Engineer: The nanobody covers a patch of strands and adjoining loops on a DUF6916 domain-containing protein from the Telluria group.

Target: MASPLSYSFFADRIQQRFRVTAHAGVELQLLEAEQVAASLPGHQAFTLLFSGPLPALPQDIYTLDAPAHGELDLFLVPVAREGDAIHYQAIFN

Starting nanobody: QVKLQQSGGGLVQPGGSLRLSCAASESVPNVLLMGWYRQAPGNQRELVATIIFGVHKEYADSVKGRFTISRDNAKNTVYLQMNNLEPGDTAVYYCNLIGRDEGGKLQAYWGQGTQVTVSS

Predicted complex (target, then binder):
Amino acid sequence: MASPLSYSFFADRIQQRFRVTAHAGVELQLLEAEQVAASLPGHQAFTLLFSGPLPALPQDIYTLDAPAHGELDLFLVPVAREGDAIHYQAIFN
Amino acid sequence: QVKLQQSGGGLVQPGGSLRLSCAASESVPNVLLMGWYRQAPGNQRELVATIIFGVHKEYADSVKGRFTISRDNAKNTVYLQMNNLEPGDTAVYYCNLIGRDEGGKLQAYWGQGTQVTVSS
Repeated sequence: MASPLSYSFFADRIQQRFRVTAHAGVELQLLEAEQVAASLPGHQAFTLLFSGPLPALPQDIYTLDAPAHGELDLFLVPVAREGDAIHYQAIFN
Repeated sequence: QVKLQQSGGGLVQPGGSLRLSCAASESVPNVLLMGWYRQAPGNQRELVATIIFGVHKEYADSVKGRFTISRDNAKNTVYLQMNNLEPGDTAVYYCNLIGRDEGGKLQAYWGQGTQVTVSS
């Protein structure tokens, strides 16, 4: 049974850094977690926004490692550039 | 107001196929996810398939290799091709769309449900 990747897990970790395991030295900082406005019981979708360094990672599945919490796989899409940072979005359903 | 209109359900014998369709009533410019859930009597809705950001597909283990989700990129329409249907696939199937409204607020939209019955 995989540990649930819940909204509350990420909401408690805003501003924390997640290491991209396949890309040494690359960390993504969690900026935001946002829940769907009208959730149904048992199904609560949410989005995450991450910030990372240049150069931009292409859209793909990445394994992230949160210290003391273990690895998780996320489909990340680069959605914006803010100065020297790239913003990435993920969505869970 | 966005509405999701479903079609394509019905009665089919084991081993048969059905294709479900779900169309949004109006354009949704910031669609993040479209998907299919199902609910058998007495159970909670369970995820069947999703297409994330229009490209990344995920499936429940019970349907992998038998079901295919797809999207018409020019339309707000999502499909579920269901092959090699089994009695355990009997359920009401609901389509789902997650996107942002004009105010930027994350919203979920649900279809009305389509009955699929797999019976000999």

What holds them together?

Analyst: All structures and binding outcomes here are computed predictions, not measurements. Numbering is sequential along each chain, without an antibody scheme. The binder's CDR1 and CDR2 cover target Ile91, and CDR2 extends to Phe75 and Val77. CDR3 runs along target Val36 and Ala37, its Arg100 forming a salt bridge with target Glu34.

Engineer: With that as the baseline, what do binder edits Thr50Tyr and Arg100His do?

Analyst: Predicted binding is far weaker, and no reliable complex emerges. Thr50 in CDR2 only grazes target Asn93, while histidine at 100, shorter and mostly neutral, is a poor salt-bridge partner. Either edit could be responsible.

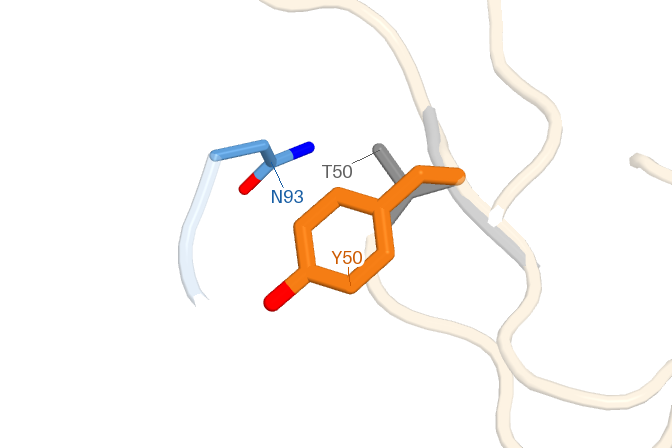
Thr50Tyr near target Asn93, with the old side chain gray, the new one orange and target residues blue. Each close-up shows one of several predicted models, with close polar atoms joined by dashes; the text follows the consensus of the predictions, so the two can differ.

Engineer: And Thr50Pro?

Analyst: The calculation strongly disfavors it and cannot place the binder confidently. With so little contact to lose, position 50 may matter for the nanobody's own shape, which proline could distort.

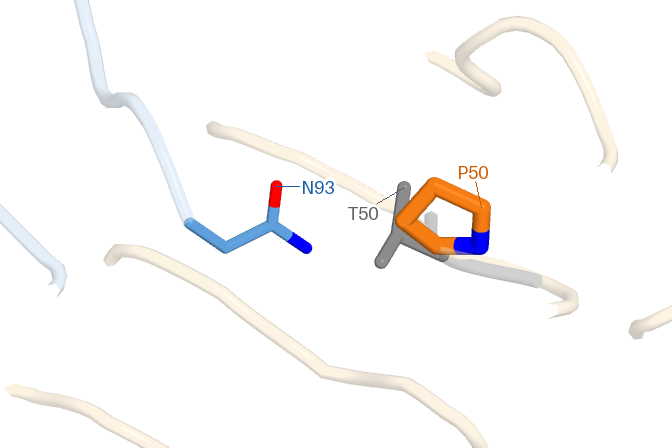
Thr50Pro near target Asn93.

Engineer: What about Leu32Arg in CDR1?

Analyst: Predicted affinity is about unchanged. Arginine still lies against target Ile91, plausibly through its hydrocarbon stem, and adds a hydrogen bond to target Gln89. That brings no net gain, so Leu32 stays.

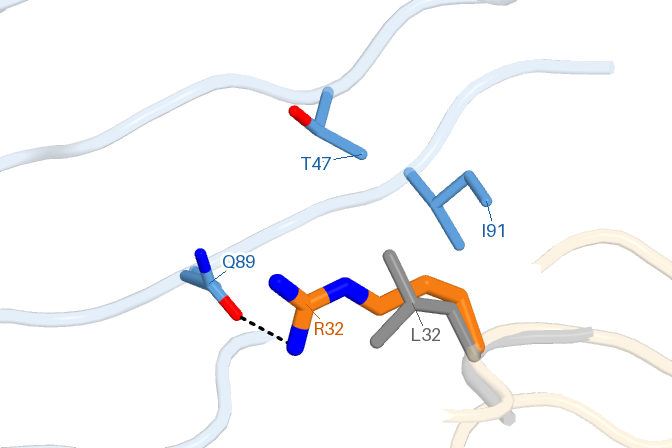
Leu32Arg with target Thr47, Gln89 and Ile91.

Engineer: How does Phe53His in CDR2 fare?

Analyst: It is expected to enhance affinity, and joins the baseline. Phenylalanine touches target Phe75, Val77, Gln89, Ala90 and Ile91. Histidine keeps Val77 and hydrogen-bonds to Gln89, while binder Ile52 picks up Phe75. A polar ring probably suits the glutamine's amide better.

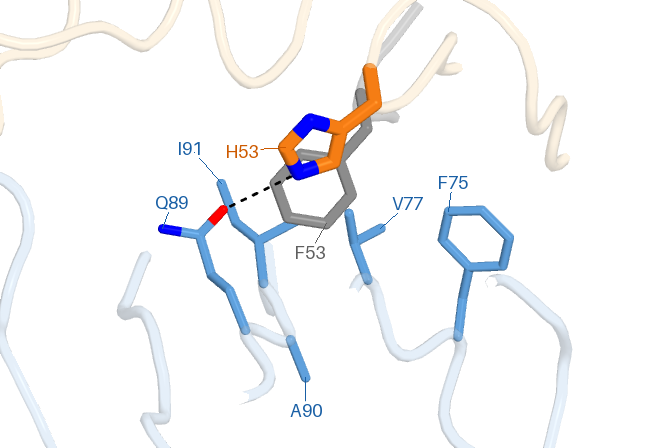
Phe53His with target Phe75, Val77, Gln89 and Ile91.

Engineer: Next, Leu106Gln in CDR3?

Analyst: By the model, it is much less likely to bind. Glutamine retains leucine's contacts with target Glu34, Val36 and Thr47 and its backbone hydrogen bond to Ala37, even adding a bond to Thr47. Burying a polar amide beside Val36 may cost more than that bond repays.

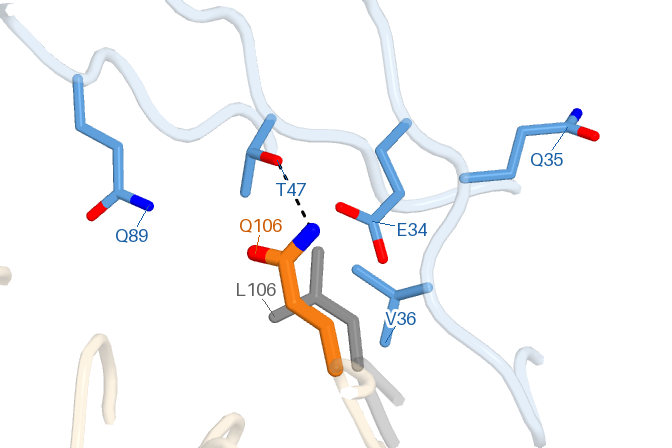
Leu106Gln with target Glu34, Val36 and Thr47.

Engineer: What happens with Thr50Tyr alone?

Analyst: Predicted binding is again far weaker, with no dependable pose, so tyrosine needs no second edit to do harm. Alongside proline, this suggests that the spot near target Asn93 tolerates neither bulk nor a constrained backbone.

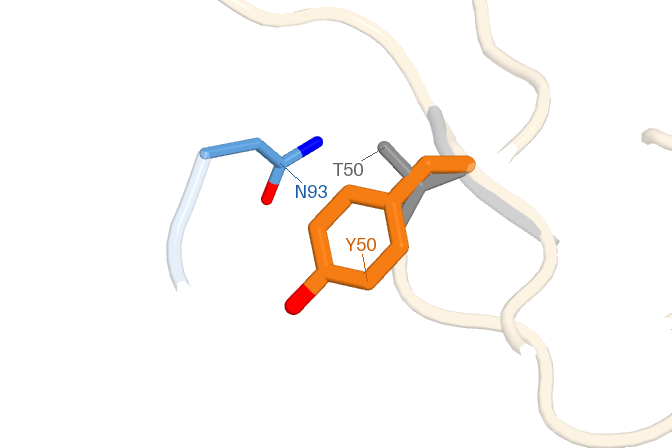
Thr50Tyr beside target Asn93.

Engineer: And Leu106Ile?

Analyst: It is predicted to bind more weakly. Isoleucine touches the same target residues and keeps the Ala37 bond, so the contacts don't explain it. Branching next to the backbone may fit less comfortably.

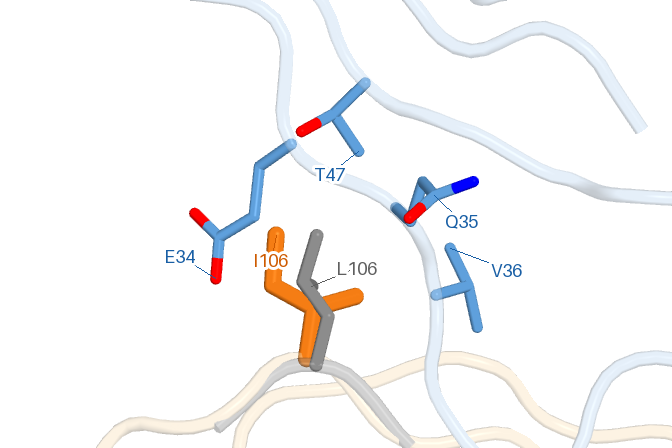
Leu106Ile with target Glu34, Val36 and Thr47.

Engineer: This step combines His56Phe, Glu58His and Gln107Arg. What follows?

Analyst: Predicted binding is stronger, and all three enter the baseline. In CDR2, residue 56 moves from target Ile61 and Phe75 to Gln59, Val77 and Pro78. His58 takes over Phe75, where glutamate had no steady contact. In CDR3, Arg107 touches target Ala37 as glutamine did, and framework Tyr37 gains a hydrogen bond to target Asn93. Two rings plausibly cover this largely hydrophobic area better, but no single edit can be credited.

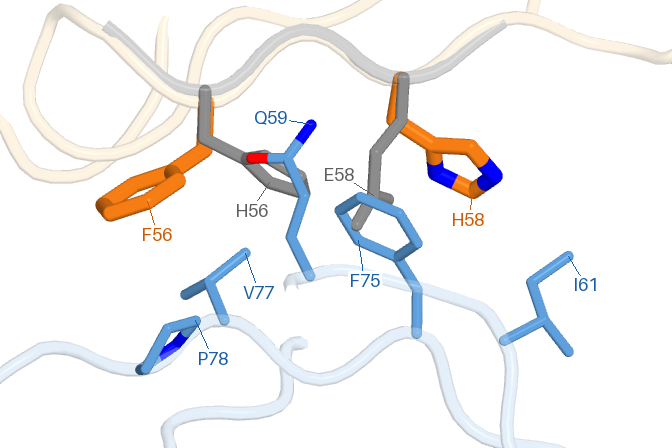
His56Phe and Glu58His with target Gln59, Ile61, Phe75, Val77 and Pro78.

Engineer: What about Lys57Ser, Arg100His and Ala108Leu?

Analyst: They are expected to reduce affinity sharply, leaving the pose uncertain. In the baseline, Lys57 and Ala108 make backbone hydrogen bonds to target Gln59 and Ala37 respectively, and Arg100 pairs with Glu34. Lost charge or crowding could each contribute.

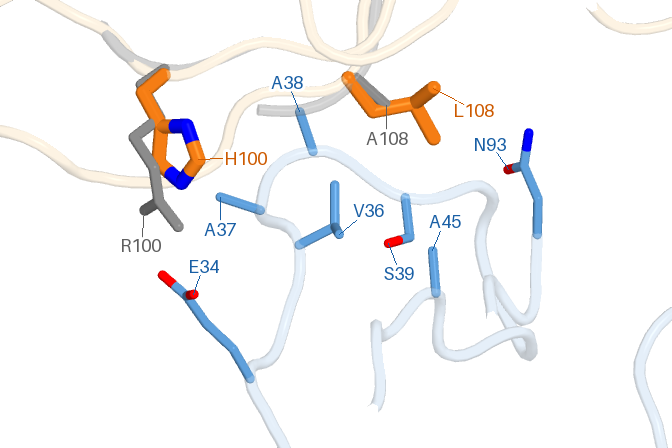
Ala108Leu and Arg100His with target Glu34, Val36, Ala37 and Asn93.

Engineer: And Asn30Asp in CDR1?

Analyst: The calculation is essentially indifferent. Neither residue contacts the target steadily, so the new charge has no evident partner. Asn30 stays.

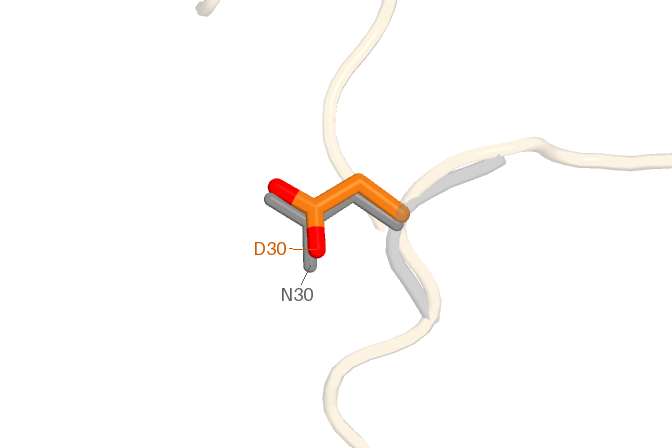
Asn30Asp, with no target residue close enough to draw.

Engineer: How about Ala108Trp?

Analyst: It is far less likely to bind, by the model, which finds no convincing arrangement. Alanine's backbone bonds to target Ala37, and such a close approach probably leaves no room for a large indole ring.

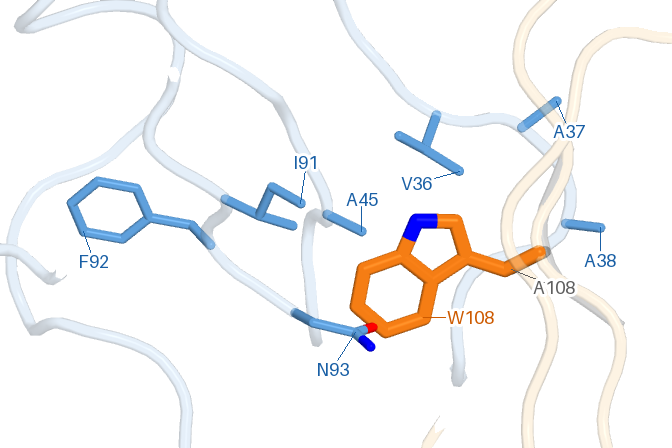
Ala108Trp with target Val36, Ala37, Ile91 and Asn93.

Engineer: What do Leu33Phe and Phe56Ile give?

Analyst: Weaker predicted binding. Residue 33 in CDR1 stays on target Ile91. Ile56 keeps Val77 and reaches Val79 but leaves Gln59 and Pro78, while binder Ile52 loses target Phe75. The flat ring at 56 may fit better, or the extra bulk at 33 may interfere.

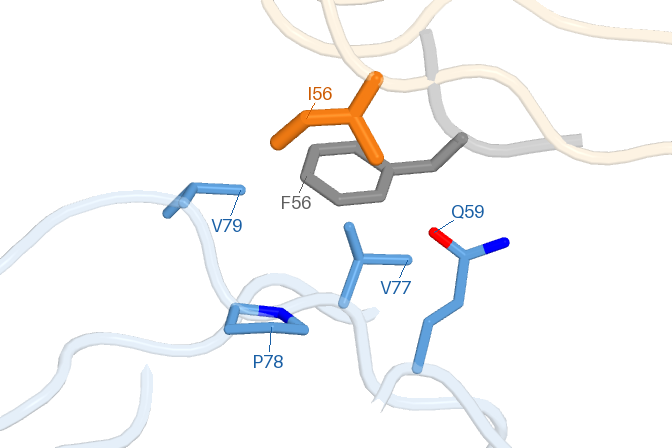
Phe56Ile with target Gln59, Val77, Pro78 and Val79.

Engineer: And Ile52Lys with Leu106Tyr?

Analyst: The pair is heavily disfavored by the calculation, and no trustworthy complex forms. Lysine puts charge where Ile52 meets hydrophobic target Phe75, Val77 and Ile91. Tyrosine may overfill leucine's place beside Val36. Their effects cannot be separated.

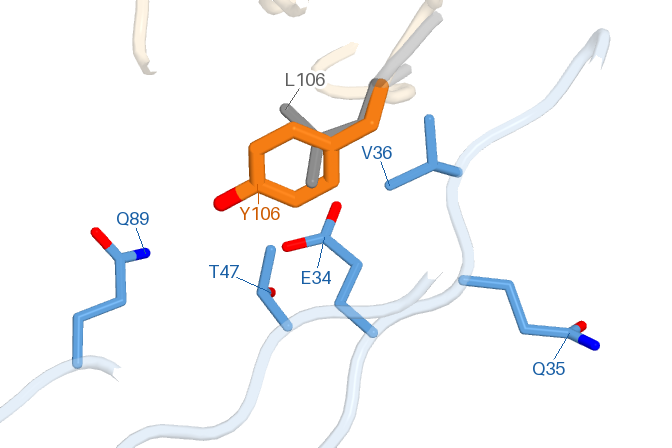
Leu106Tyr with target Glu34, Val36 and Thr47.

Engineer: What of Arg107Lys and Ala108Gly?

Analyst: Predicted binding is much weaker, without a settled pose. Both original residues engage target Ala37. Lysine keeps the charge but changes shape, and glycine may loosen the bonded backbone. Position 108 may need a snug alanine fit, though this step doesn't isolate it.

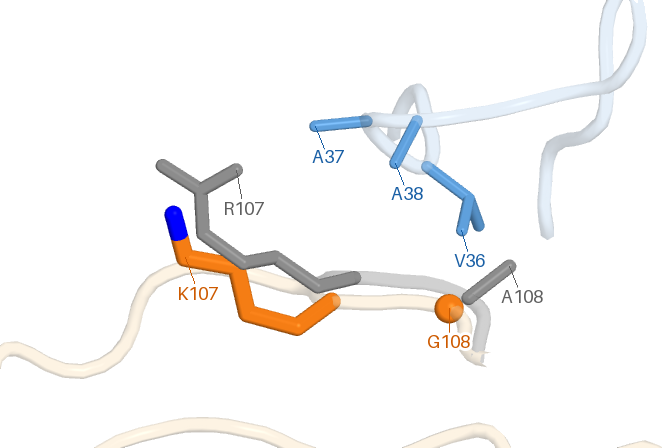
Ala108Gly and Arg107Lys with target Val36, Ala37 and Ala38.

Engineer: Next, His58Trp and Lys105Leu?

Analyst: This variant is predicted to bind far more weakly. Tryptophan loses histidine's contact with target Phe75, whereas Leu105 in CDR3 still touches target Ala37. That points toward an oversized ring at 58, although losing the lysine's charge could also matter.

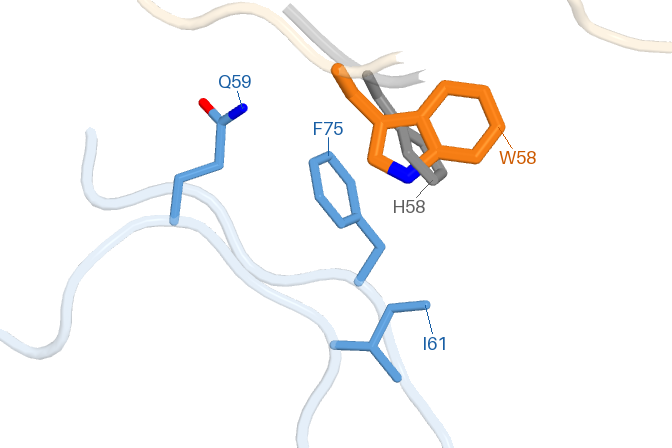
His58Trp with target Gln59, Ile61 and Phe75.

Engineer: How do Leu33Gln, Phe56Pro and Asn96Phe turn out?

Analyst: They are expected to reduce affinity greatly, and the binder's placement becomes unreliable. Glutamine brings polarity to target Ile91, proline removes the aromatic ring over Val77, and phenylalanine cannot make the side-chain hydrogen bond that Asn96 in CDR3 can offer target Asn93. Any of these might suffice.

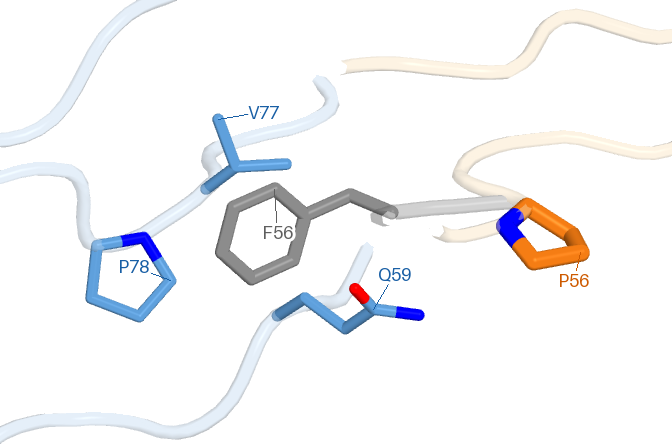
Phe56Pro with target Gln59, Val77 and Pro78.

Engineer: And Pro29Asp with Leu106Met?

Analyst: The pair is predicted to bind more tightly and joins the baseline. Residue 29 in CDR1 has no steady contact either way. Methionine keeps target Glu34, Val36 and the Ala37 bond but leaves Thr47, which binder Leu32 now touches along with Gln89. Binder Phe56 trades Gln59 for Val79, and Ile52 loses Phe75 and Val77. A flexible nonpolar chain may settle better at 106, but Asp29 could act through the loop's shape.

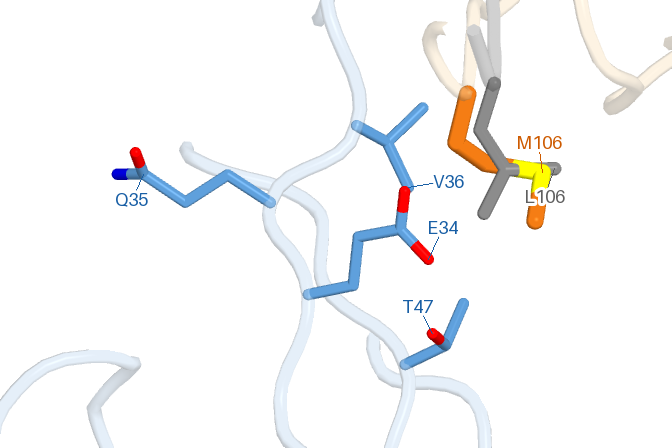
Leu106Met with target Glu34, Val36 and Thr47.

Engineer: What about His53Phe, Phe56Ala and Arg107Ser?

Analyst: Predicted binding is far weaker. Phe53 touches target Gln89 without histidine's hydrogen bond, Ala56 leaves Val77 and Val79 for Phe75, and Ser107 only brushes Val36 and Ala37. Binder Lys57 and His58 also lose their partners, suggesting that CDR2 slips out of position.

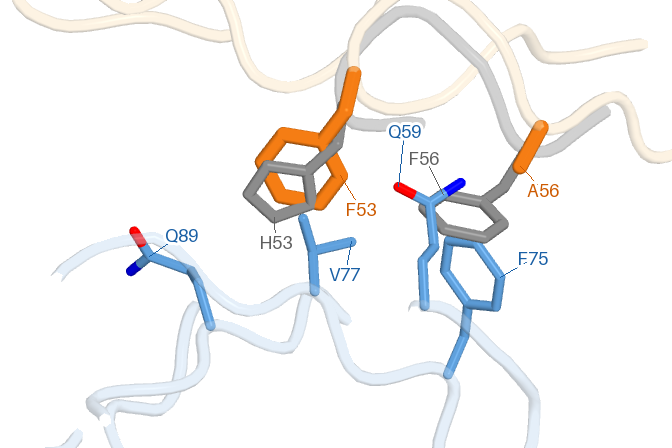
His53Phe and Phe56Ala with target Gln59, Phe75, Val77 and Gln89.

Engineer: And Leu32Tyr, Ile52Leu and Arg100Gln?

Analyst: The calculation strongly disfavors them and yields no credible pose. The first two reshape the cover over target Ile91, and neutral glutamine cannot form the Glu34 salt bridge. The blame cannot be divided.

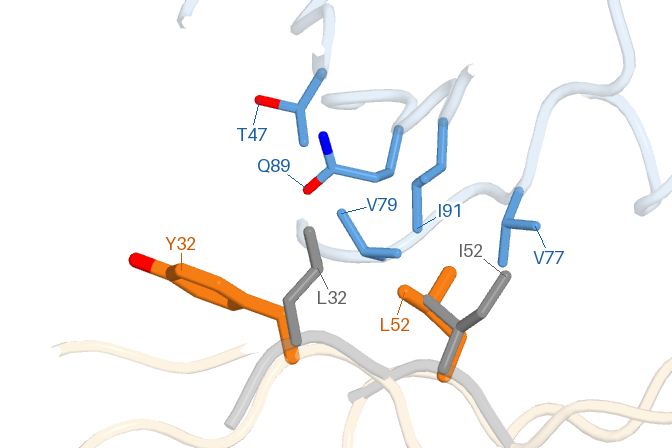
Leu32Tyr and Ile52Leu with target Thr47, Val77, Gln89 and Ile91.

Engineer: Which design is best overall?

Analyst: The baseline carrying Pro29Asp, Phe53His, His56Phe, Glu58His, Leu106Met and Gln107Arg. Its predicted binding is far stronger than the start's, and its modelled interface is confident.

Final nanobody: QVKLQQSGGGLVQPGGSLRLSCAASESVDNVLLMGWYRQAPGNQRELVATIIHGVFKHYADSVKGRFTISRDNAKNTVYLQMNNLEPGDTAVYYCNLIGRDEGGKMRAYWGQGTQVTVSS

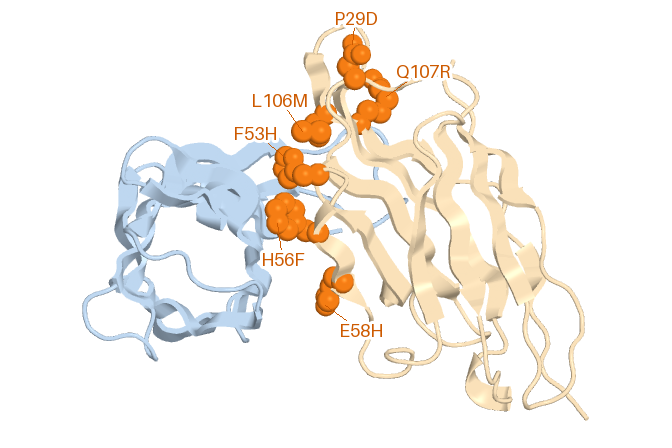
The whole final complex, with the target pale blue, the binder pale orange and side chains that differ from the start as orange spheres.

Engineer: So what does this target want from a binder?

Analyst: The predictions favor hydrophobic cover with well-placed polar partners. Binder Leu32, Leu33 and Ile52 cover target Ile91, Phe56 covers Val77 and Val79, and a compact ring, His58, meets Phe75. His53 hydrogen-bonds to target Gln89, the only improvement traced to one edit, while binder Tyr37 and Asn96 bond to target Asn93.

Along CDR3, they favor a flexible nonpolar side chain at 106 beside target Val36, and alanine at 108, with both backbones bonded to target Ala37. They also favor keeping Arg100 opposite target Glu34, though it is never edited alone.

The clearest predicted liabilities are tyrosine or proline at 50, glutamine or isoleucine at 106, and tryptophan at 108. An extra hydrogen bond is no guarantee: it accompanies a predicted gain at 53, no change at 32 and a large loss at 106.